# Tuning a minibinder against a Faecalibacillus head-tail connector protein

## The starting design and how it sits

The starting design is a helical minibinder of 91 residues, and its target is a head-tail connector protein from Faecalibacillus. Every structure and binding outcome here is computed, and none has been measured.

Target sequence: MLVTLEEAKAYVKYEVTDEDMNDPEIAEDIKNLLRFLDASLKYLKNATGKEFVSNPIAKQYVLICVKELFDDFKGQTKKDPLSTKNLLLEQLKYDNDL

Starting design: EQEVLSRVSSILWEAAQASARSSRETGEPYDAAFDELYGSAFEEVRDVLEAAGVTVTEAQEEEFYQLFLEAREGEVTQPPVRRWARKLLAA

Predicted complex (target, then binder):
Amino acid sequence: MLVTLEEAKAYVKYEVTDEDMNDPEIAEDIKNLLRFLDASLKYLKNATGKEFVSNPIAKQYVLICVKELFDDFKGQTKKDPLSTKNLLLEQLKYDNDL
Amino acid sequence: EQEVLSRVSSILWEAAQASARSSRETGEPYDAAFDELYGSAFEEVRDVLEAAGVTVTEAQEEEFYQLFLEAREGEVTQPPVRRWARKLLAA
Repeated sequence: MLVTLEEAKAYVKYEVTDEDMNDPEIAEDIKNLLRFLDASLKYLKNATGKEFVSNPIAKQYVLICVKELFDDFKGQTKKDPLSTKNLLLEQLKYDNDL
Repeated sequence: EQEVLSRVSSILWEAAQASARSSRETGEPYDAAFDELYGSAFEEVRDVLEAAGVTVTEAQEEEFYQLFLEAREGEVTQPPVRRWARKLLAA
């Protein structure tokens, strides 16, 4: 698996305890984070025609996509422009190291 | 209990985001809006907790202040704030 849910939690600064999962609002946020992760993974596959497994650039791309979706969901201000994300995607289209 | 957790979390988060926005606009980390936004947020949270039967101690006020600072910097989101409020309600 290219990006795990635990890696996504750490990247978006939404780490939880076992007890937090008894809080239904936190549990719902985690469910949405997983949905964003699944969507980001599918988008990369569709955009590149490749199913990446361990490529570090692909991992970073997916994490950036997840954070953008999650930050928008939480109403947080974005800092970075699209240029970094676009550069990674273009490189990945020609990267045969899965 | 869920209503109290959600109100406390929302009050802190919205005030911290407003303070961060003001700081970016003024260029000052602790501008005039900081004191207003923090003070108003703590007073509102204290009122919510007191209505639920909880008296906020000085130590707990300091914990809230630290959560507010961390939220301003994007280092804290909802779970630590909700844990803080949950502990107060359970005591």

The binder meets the target through helix 1, helix 4 and the loop leading into helix 4. On helix 1, Q2 rests against target P24, S6 hydrogen-bonds to target E25, and W13 lies against target Q76. In the loop, E75 forms a salt bridge with target K13.

On helix 4, binder T77 hydrogen-bonds to the backbone of target K13 and leans on target Y14, while P79 nestles against target Y14, V16 and I26. The binder's arginines then face an acidic patch: R82 pairs with target D23 and E25, R83 with target D20, and R86 with target D20 and D23.

## S6->T

The binder substitution S6->T, on helix 1, is predicted to be neutral. Threonine keeps serine's hydroxyl group and its hydrogen bond to target E25. With its extra methyl group it also presses against E25, but that contact appears to add little. The starting design remains the best design so far.

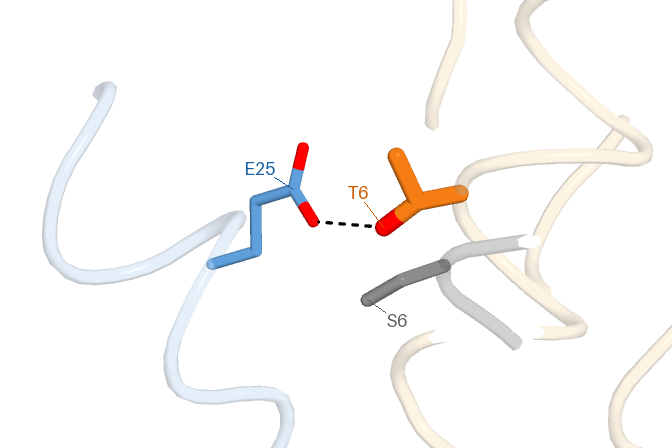
Binder S6->T beside target E25, with the old side chain in gray, the new one in orange and the target in blue. In every panel, a dashed line is a polar contact in that particular model; a bond that most other predictions lack is treated as absent in the text.

## Q78->Y and P79->N

Together, Q78->Y and P79->N on helix 4 are predicted to impair binding. Binder Q78 only grazes target Y14, E25, D29 and K74, whereas P79 fits against hydrophobic target Y14, V16 and I26. The mutant cannot be placed reliably, so its contacts are unknown. Polar asparagine may suit that surface poorly, or tyrosine may crowd it, and this pair cannot separate the two effects. Neither is kept.

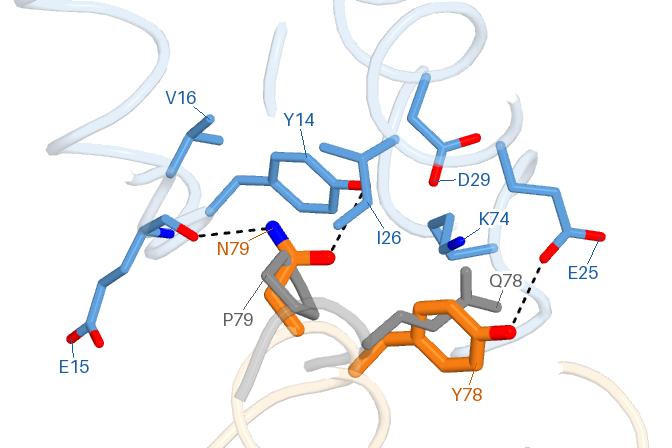
Binder Q78->Y and P79->N with target Y14, E15, V16, E25, I26, D29 and K74.

## R86->E

Predicted affinity decreases sharply with R86->E, farther along helix 4. The arginine forms salt bridges with target D20 and D23, and the mutant has no dependable bound structure. Glutamate reverses the charge, so attraction to these aspartates probably turns into repulsion. R86 stays.

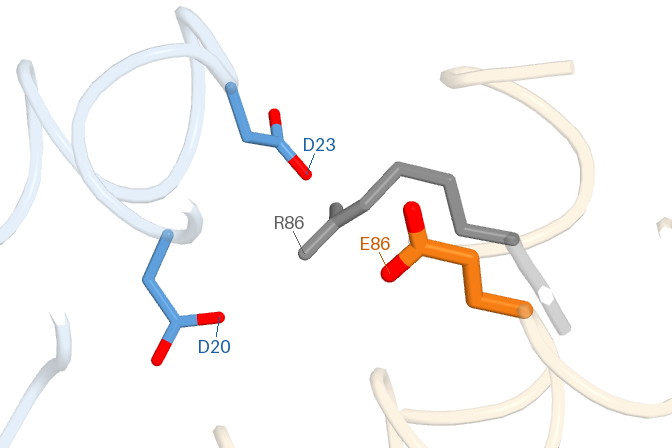
Binder R86->E near target D20 and D23.

## E75->V and R83->A

The mutant combining E75->V in the loop with R83->A on helix 4 is predicted to be deleterious. Binder E75 pairs with target K13 and binder R83 with target D20, and neither valine nor alanine can form a salt bridge. Lost charge pairing is a plausible cause, though the binding mode is now uncertain and neither substitution is tested alone. Both are dropped.

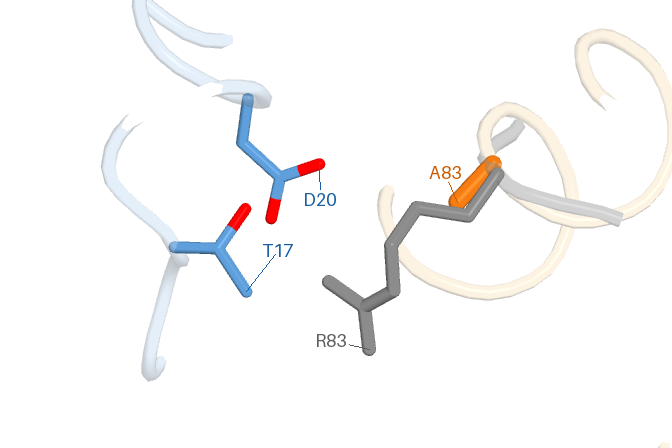
Binder R83->A near target T17 and D20, with the mutant laid onto the earlier design's pose.

## E75->Q and R83->K

With E75->Q and R83->K at the same positions, computed binding goes down. Glutamine resembles glutamate in shape but lacks the charge that attracts target K13. Lysine is still positive, but offers target D20 a shorter reach and a different hydrogen-bonding geometry. Either difference could matter, and there is no trustworthy complex to inspect. The best design so far is unchanged.

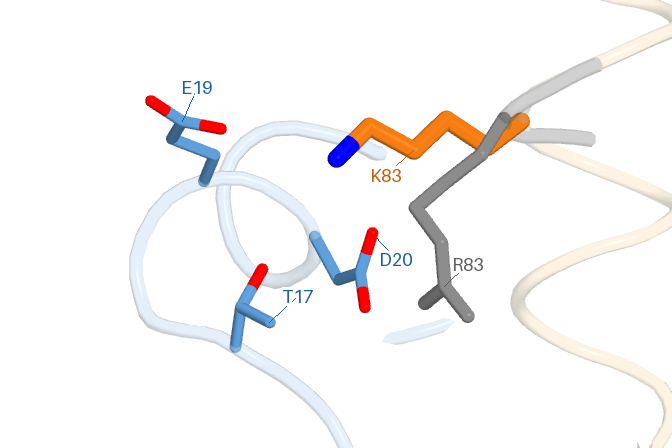
Binder R83->K with target T17, E19 and D20.

## R86->N

On its own, R86->N is predicted to be damaging. Short, uncharged asparagine cannot reproduce the salt bridges to target D20 and D23, and the mutant's placement is unresolved. The penalty is smaller than for glutamate, which suggests that removing the positive charge has one cost and introducing a negative charge adds another. Arginine is retained.

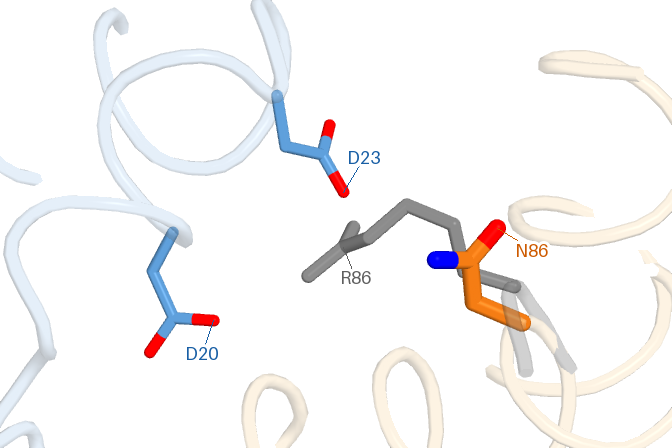
Binder R86->N near target D20 and D23.

## P79->Y

The substitution P79->Y is predicted to impair binding severely. The compact proline ring sits against target Y14, V16 and I26, while the tyrosine mutant finds no convincing position. A large aromatic ring may not fit there. Proline also suits the first turn of a helix, so its loss may alter the local backbone, an explanation that would fit the earlier asparagine mutant too. P79 stays.

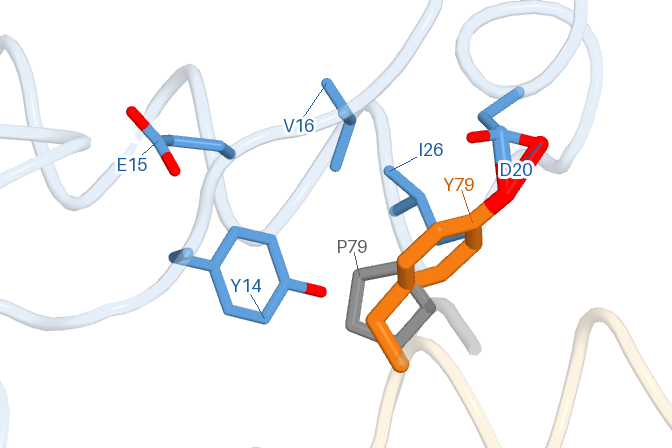
Binder P79->Y among target Y14, E15, V16, D20 and I26.

## R83->M and R86->V

Predicted affinity decreases when R83->M and R86->V are made together. Both arginines pair with target D20, and R86 also reaches target D23. The new contacts cannot be read with confidence, but hydrophobic side chains presumably offer these carboxylates little in place of a positive charge. Neither substitution is carried forward.

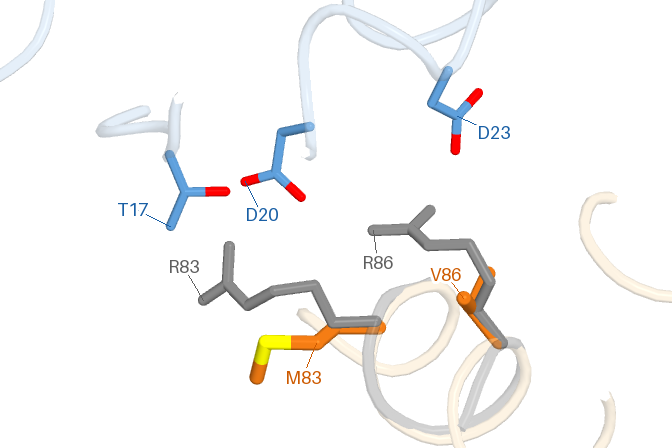
Binder R83->M and R86->V near target T17, D20 and D23, with the mutant laid onto the earlier design's pose.

## R24->S

On helix 1, R24->S is predicted to be tolerated, with essentially no change in binding. Binder R24 only brushes target T77, and serine makes no lasting contact. Elsewhere, packing is lost between binder T77 and target Y14 and between binder R82 and target D23, apparently at little cost. This arginine seems peripheral in the starting design, which remains the best design so far.

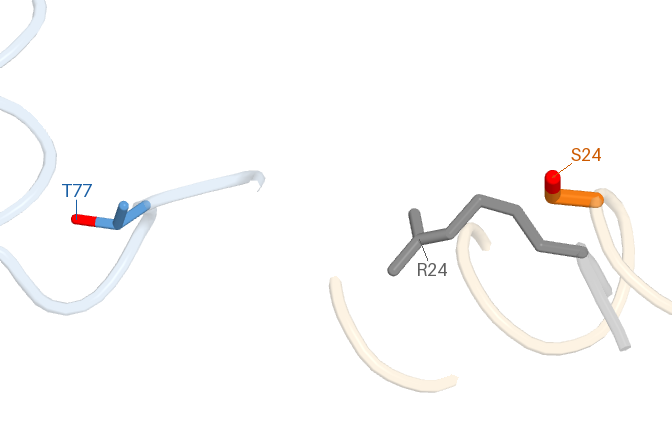
Binder R24->S near target T77.

## R82->N and R83->Q

The pair R82->N and R83->Q on helix 4 is predicted to be strongly deleterious. Binder R82 lies along target D23, E25 and I26 and forms salt bridges with the acidic pair, while R83 engages target D20. The mutant yields no reliable complex. Its shorter, neutral amides can hydrogen-bond, but polarity alone is probably insufficient for this acidic patch. Both are set aside.

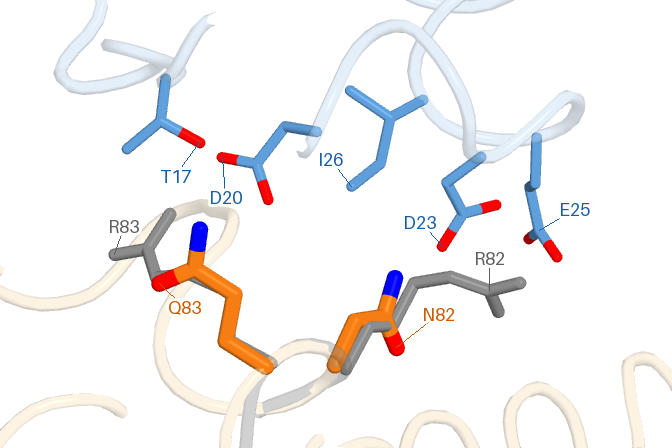
Binder R82->N and R83->Q near target T17, D20, D23, E25 and I26, with the mutant laid onto the earlier design's pose.

## R82->K

With R82->K, computed binding goes up by a large margin. Lysine preserves the salt bridges to target D23 and E25 and still lies against target D23 and I26, although it no longer packs closely with E25.

Hydrogen bonds also appear along helix 1, from binder Q2 to target D23, from binder W13 to the backbone of target K74, and from the backbone of binder Q17 to target T77. Binder R86 gives up its salt bridge with target D23. One reading is that the slimmer lysine supplies the needed charge while letting the whole binder settle more favorably. This mutant becomes the best design so far, and K82 is carried forward.

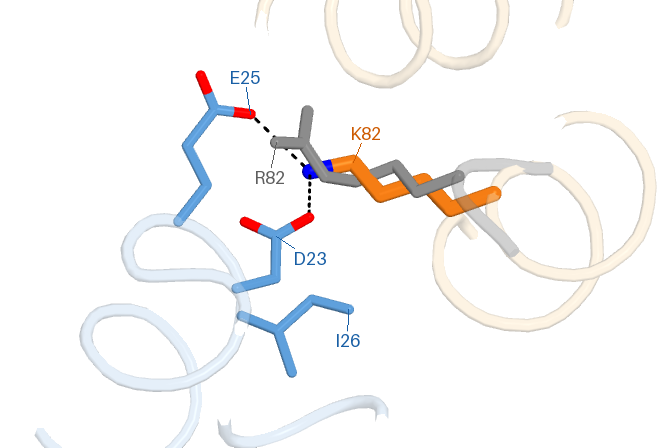
Binder R82->K with target D23, E25 and I26.

## G74->D and Q78->G

Combining G74->D in the loop with Q78->G on helix 4 is predicted to be highly damaging. Both original residues make only glancing contact with the target. Binder D74 gains a hydrogen bond to target Q76, and G78 has no persistent partner. On helix 1, W13 loses its bond to the backbone of target K74, and target T77 loses both its bond with the binder Q17 backbone and its packing with binder R21.

Removing a loop glycine can strain a turn, and adding glycine to a helix can loosen it, so either substitution might shift the binder. Neither is kept.

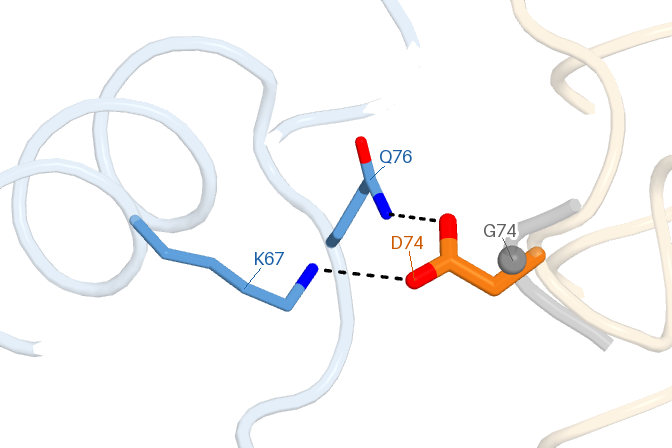
Binder G74->D with target K67 and Q76.

## Q2->L and R83->M

Predicted affinity decreases steeply for Q2->L on helix 1 together with R83->M on helix 4. In the best design so far, Q2 hydrogen-bonds to target D23 and touches target P24, while R83 lies against target T17 and D20 and forms a salt bridge with the latter. The nonpolar replacements cannot supply those polar bonds, and the mutant has no well-defined placement. The result fits the other mutants that replace R83, but the leucine may contribute too. Both are discarded.

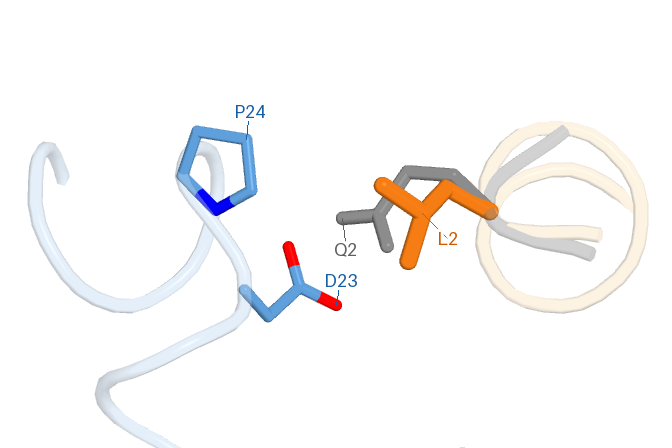
Binder Q2->L near target D23 and P24, with the mutant laid onto the earlier design's pose.

## Q17->R

Computed binding goes down with Q17->R on helix 1. Glutamine rests on target Q76 and hydrogen-bonds to the side chain and backbone of target T77. Arginine instead bonds to the backbone of target G75 and lies against target G75 and Q76.

Binder W13 and R24 also lose their bonds to the backbones of target K74 and K78, respectively, and binder R21 parts from target T77. The longer side chain seems to disturb the fit along this stretch of helix, so Q17 stays.

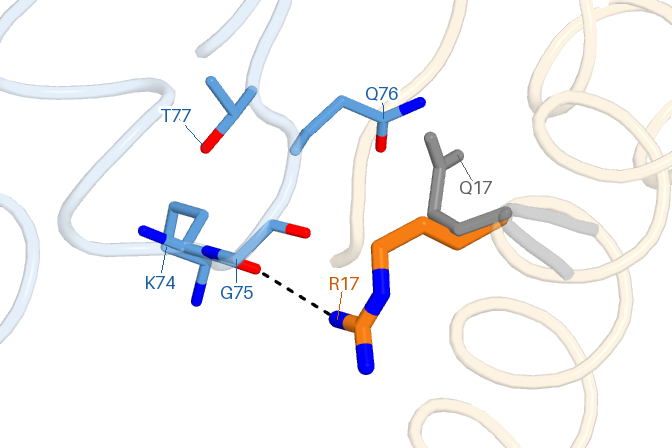
Binder Q17->R with target K74, G75, Q76 and T77.

## E75->Y and V76->H

The loop substitutions E75->Y and V76->H are together predicted to improve binding. Binder Y75 trades the salt bridge with target K13 for packing against that lysine. Where V76 has no stable contact, H76 tucks against target Y14, F70 and K74, hydrogen-bonds to target D71 and Q76, and makes a backbone-to-backbone hydrogen bond with target K13. Histidine is both aromatic and polar, which plausibly suits this mixed surface.

Nearby, binder Q78 gains hydrogen bonds to target Y14 and D29 and contact with target I26. In exchange, binder Q2 lets go of target D23 and P24, and binder Q17 loses a hydrogen bond to target T77. The contacts change most around histidine, but neither substitution is isolated, so the credit belongs to the pair. Both join K82 in the best design so far.

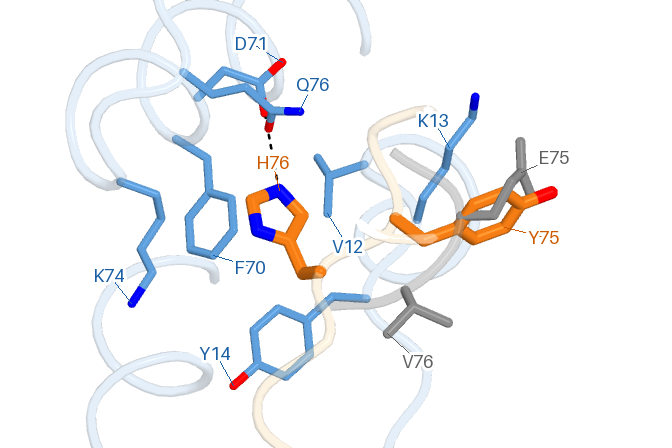
Binder E75->Y and V76->H with target V12, K13, Y14, F70, D71, K74 and Q76, with the old binder laid onto the new pose.

## K82->R

Made alongside the new loop, K82->R is predicted to be deleterious. Arginine keeps the salt bridges to target D23 and E25 and adds packing with target E25 and I26. Binder Q2 regains target P24, and binder H76 adds packing with target K13 and D71. However, binder Q78 loses its bonds to target Y14 and D29 and its contact with target I26.

The bulkier arginine may compete with Q78 for room near I26. Lysine is favored with either loop, suggesting that overall fit matters more than extra contact at this position. K82 stays.

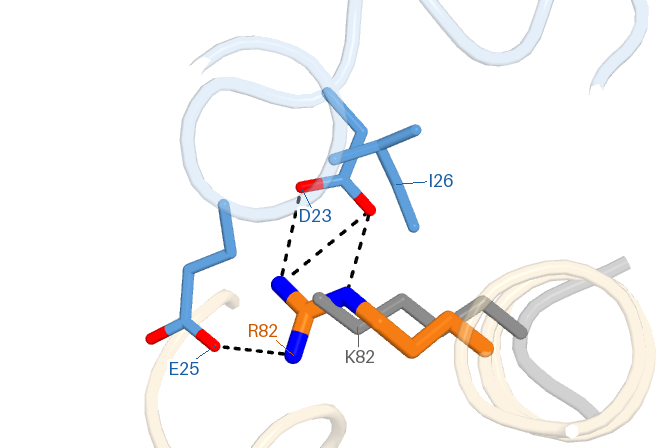
Binder K82->R with target D23, E25 and I26.

## The final design

The best design overall carries E75->Y, V76->H and R82->K. Its predicted binding is far better than that of the starting design, and its interface is modelled with confidence.

Final design: EQEVLSRVSSILWEAAQASARSSRETGEPYDAAFDELYGSAFEEVRDVLEAAGVTVTEAQEEEFYQLFLEAREGYHTQPPVKRWARKLLAA

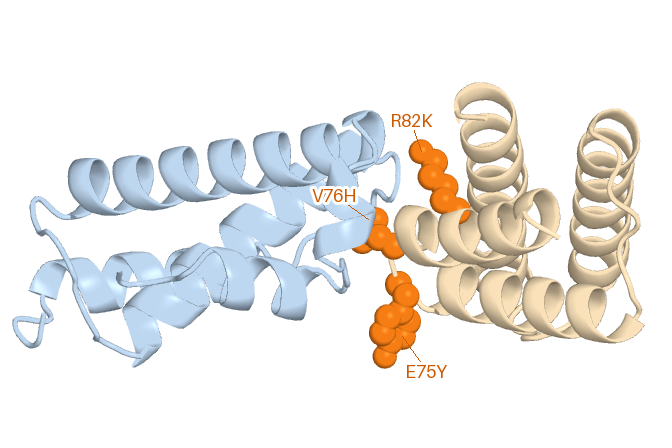
The whole final complex, with the target in pale blue, the binder in pale orange and the side chains from E75->Y, V76->H and R82->K as orange spheres.

## What this target wants from a binder

The predictions favor positive charge on binder helix 4, facing target D20, D23 and E25. Lysine is preferred to arginine at position 82. Arginine appears best kept at 83, although it is only ever replaced alongside another residue. R86 matters in the starting design, but is not among the final design's main contacts.

Around target Y14 and I26, the models favor compact proline at binder position 79 and hydrogen-bonding glutamine at 78. In the binder loop they favor Y75 and H76 as a pair, with tyrosine against target K13 and histidine among target Y14, F70, D71 and K74. On helix 1, W13 and Q17 rest against target Q76, and either serine or threonine at position 6 supplies a hydroxyl for target E25.

The predictions argue against acidic or uncharged replacements facing the acidic patch, a bulky ring at binder position 79, arginine at 17, and the combination of aspartate at 74 with glycine at 78.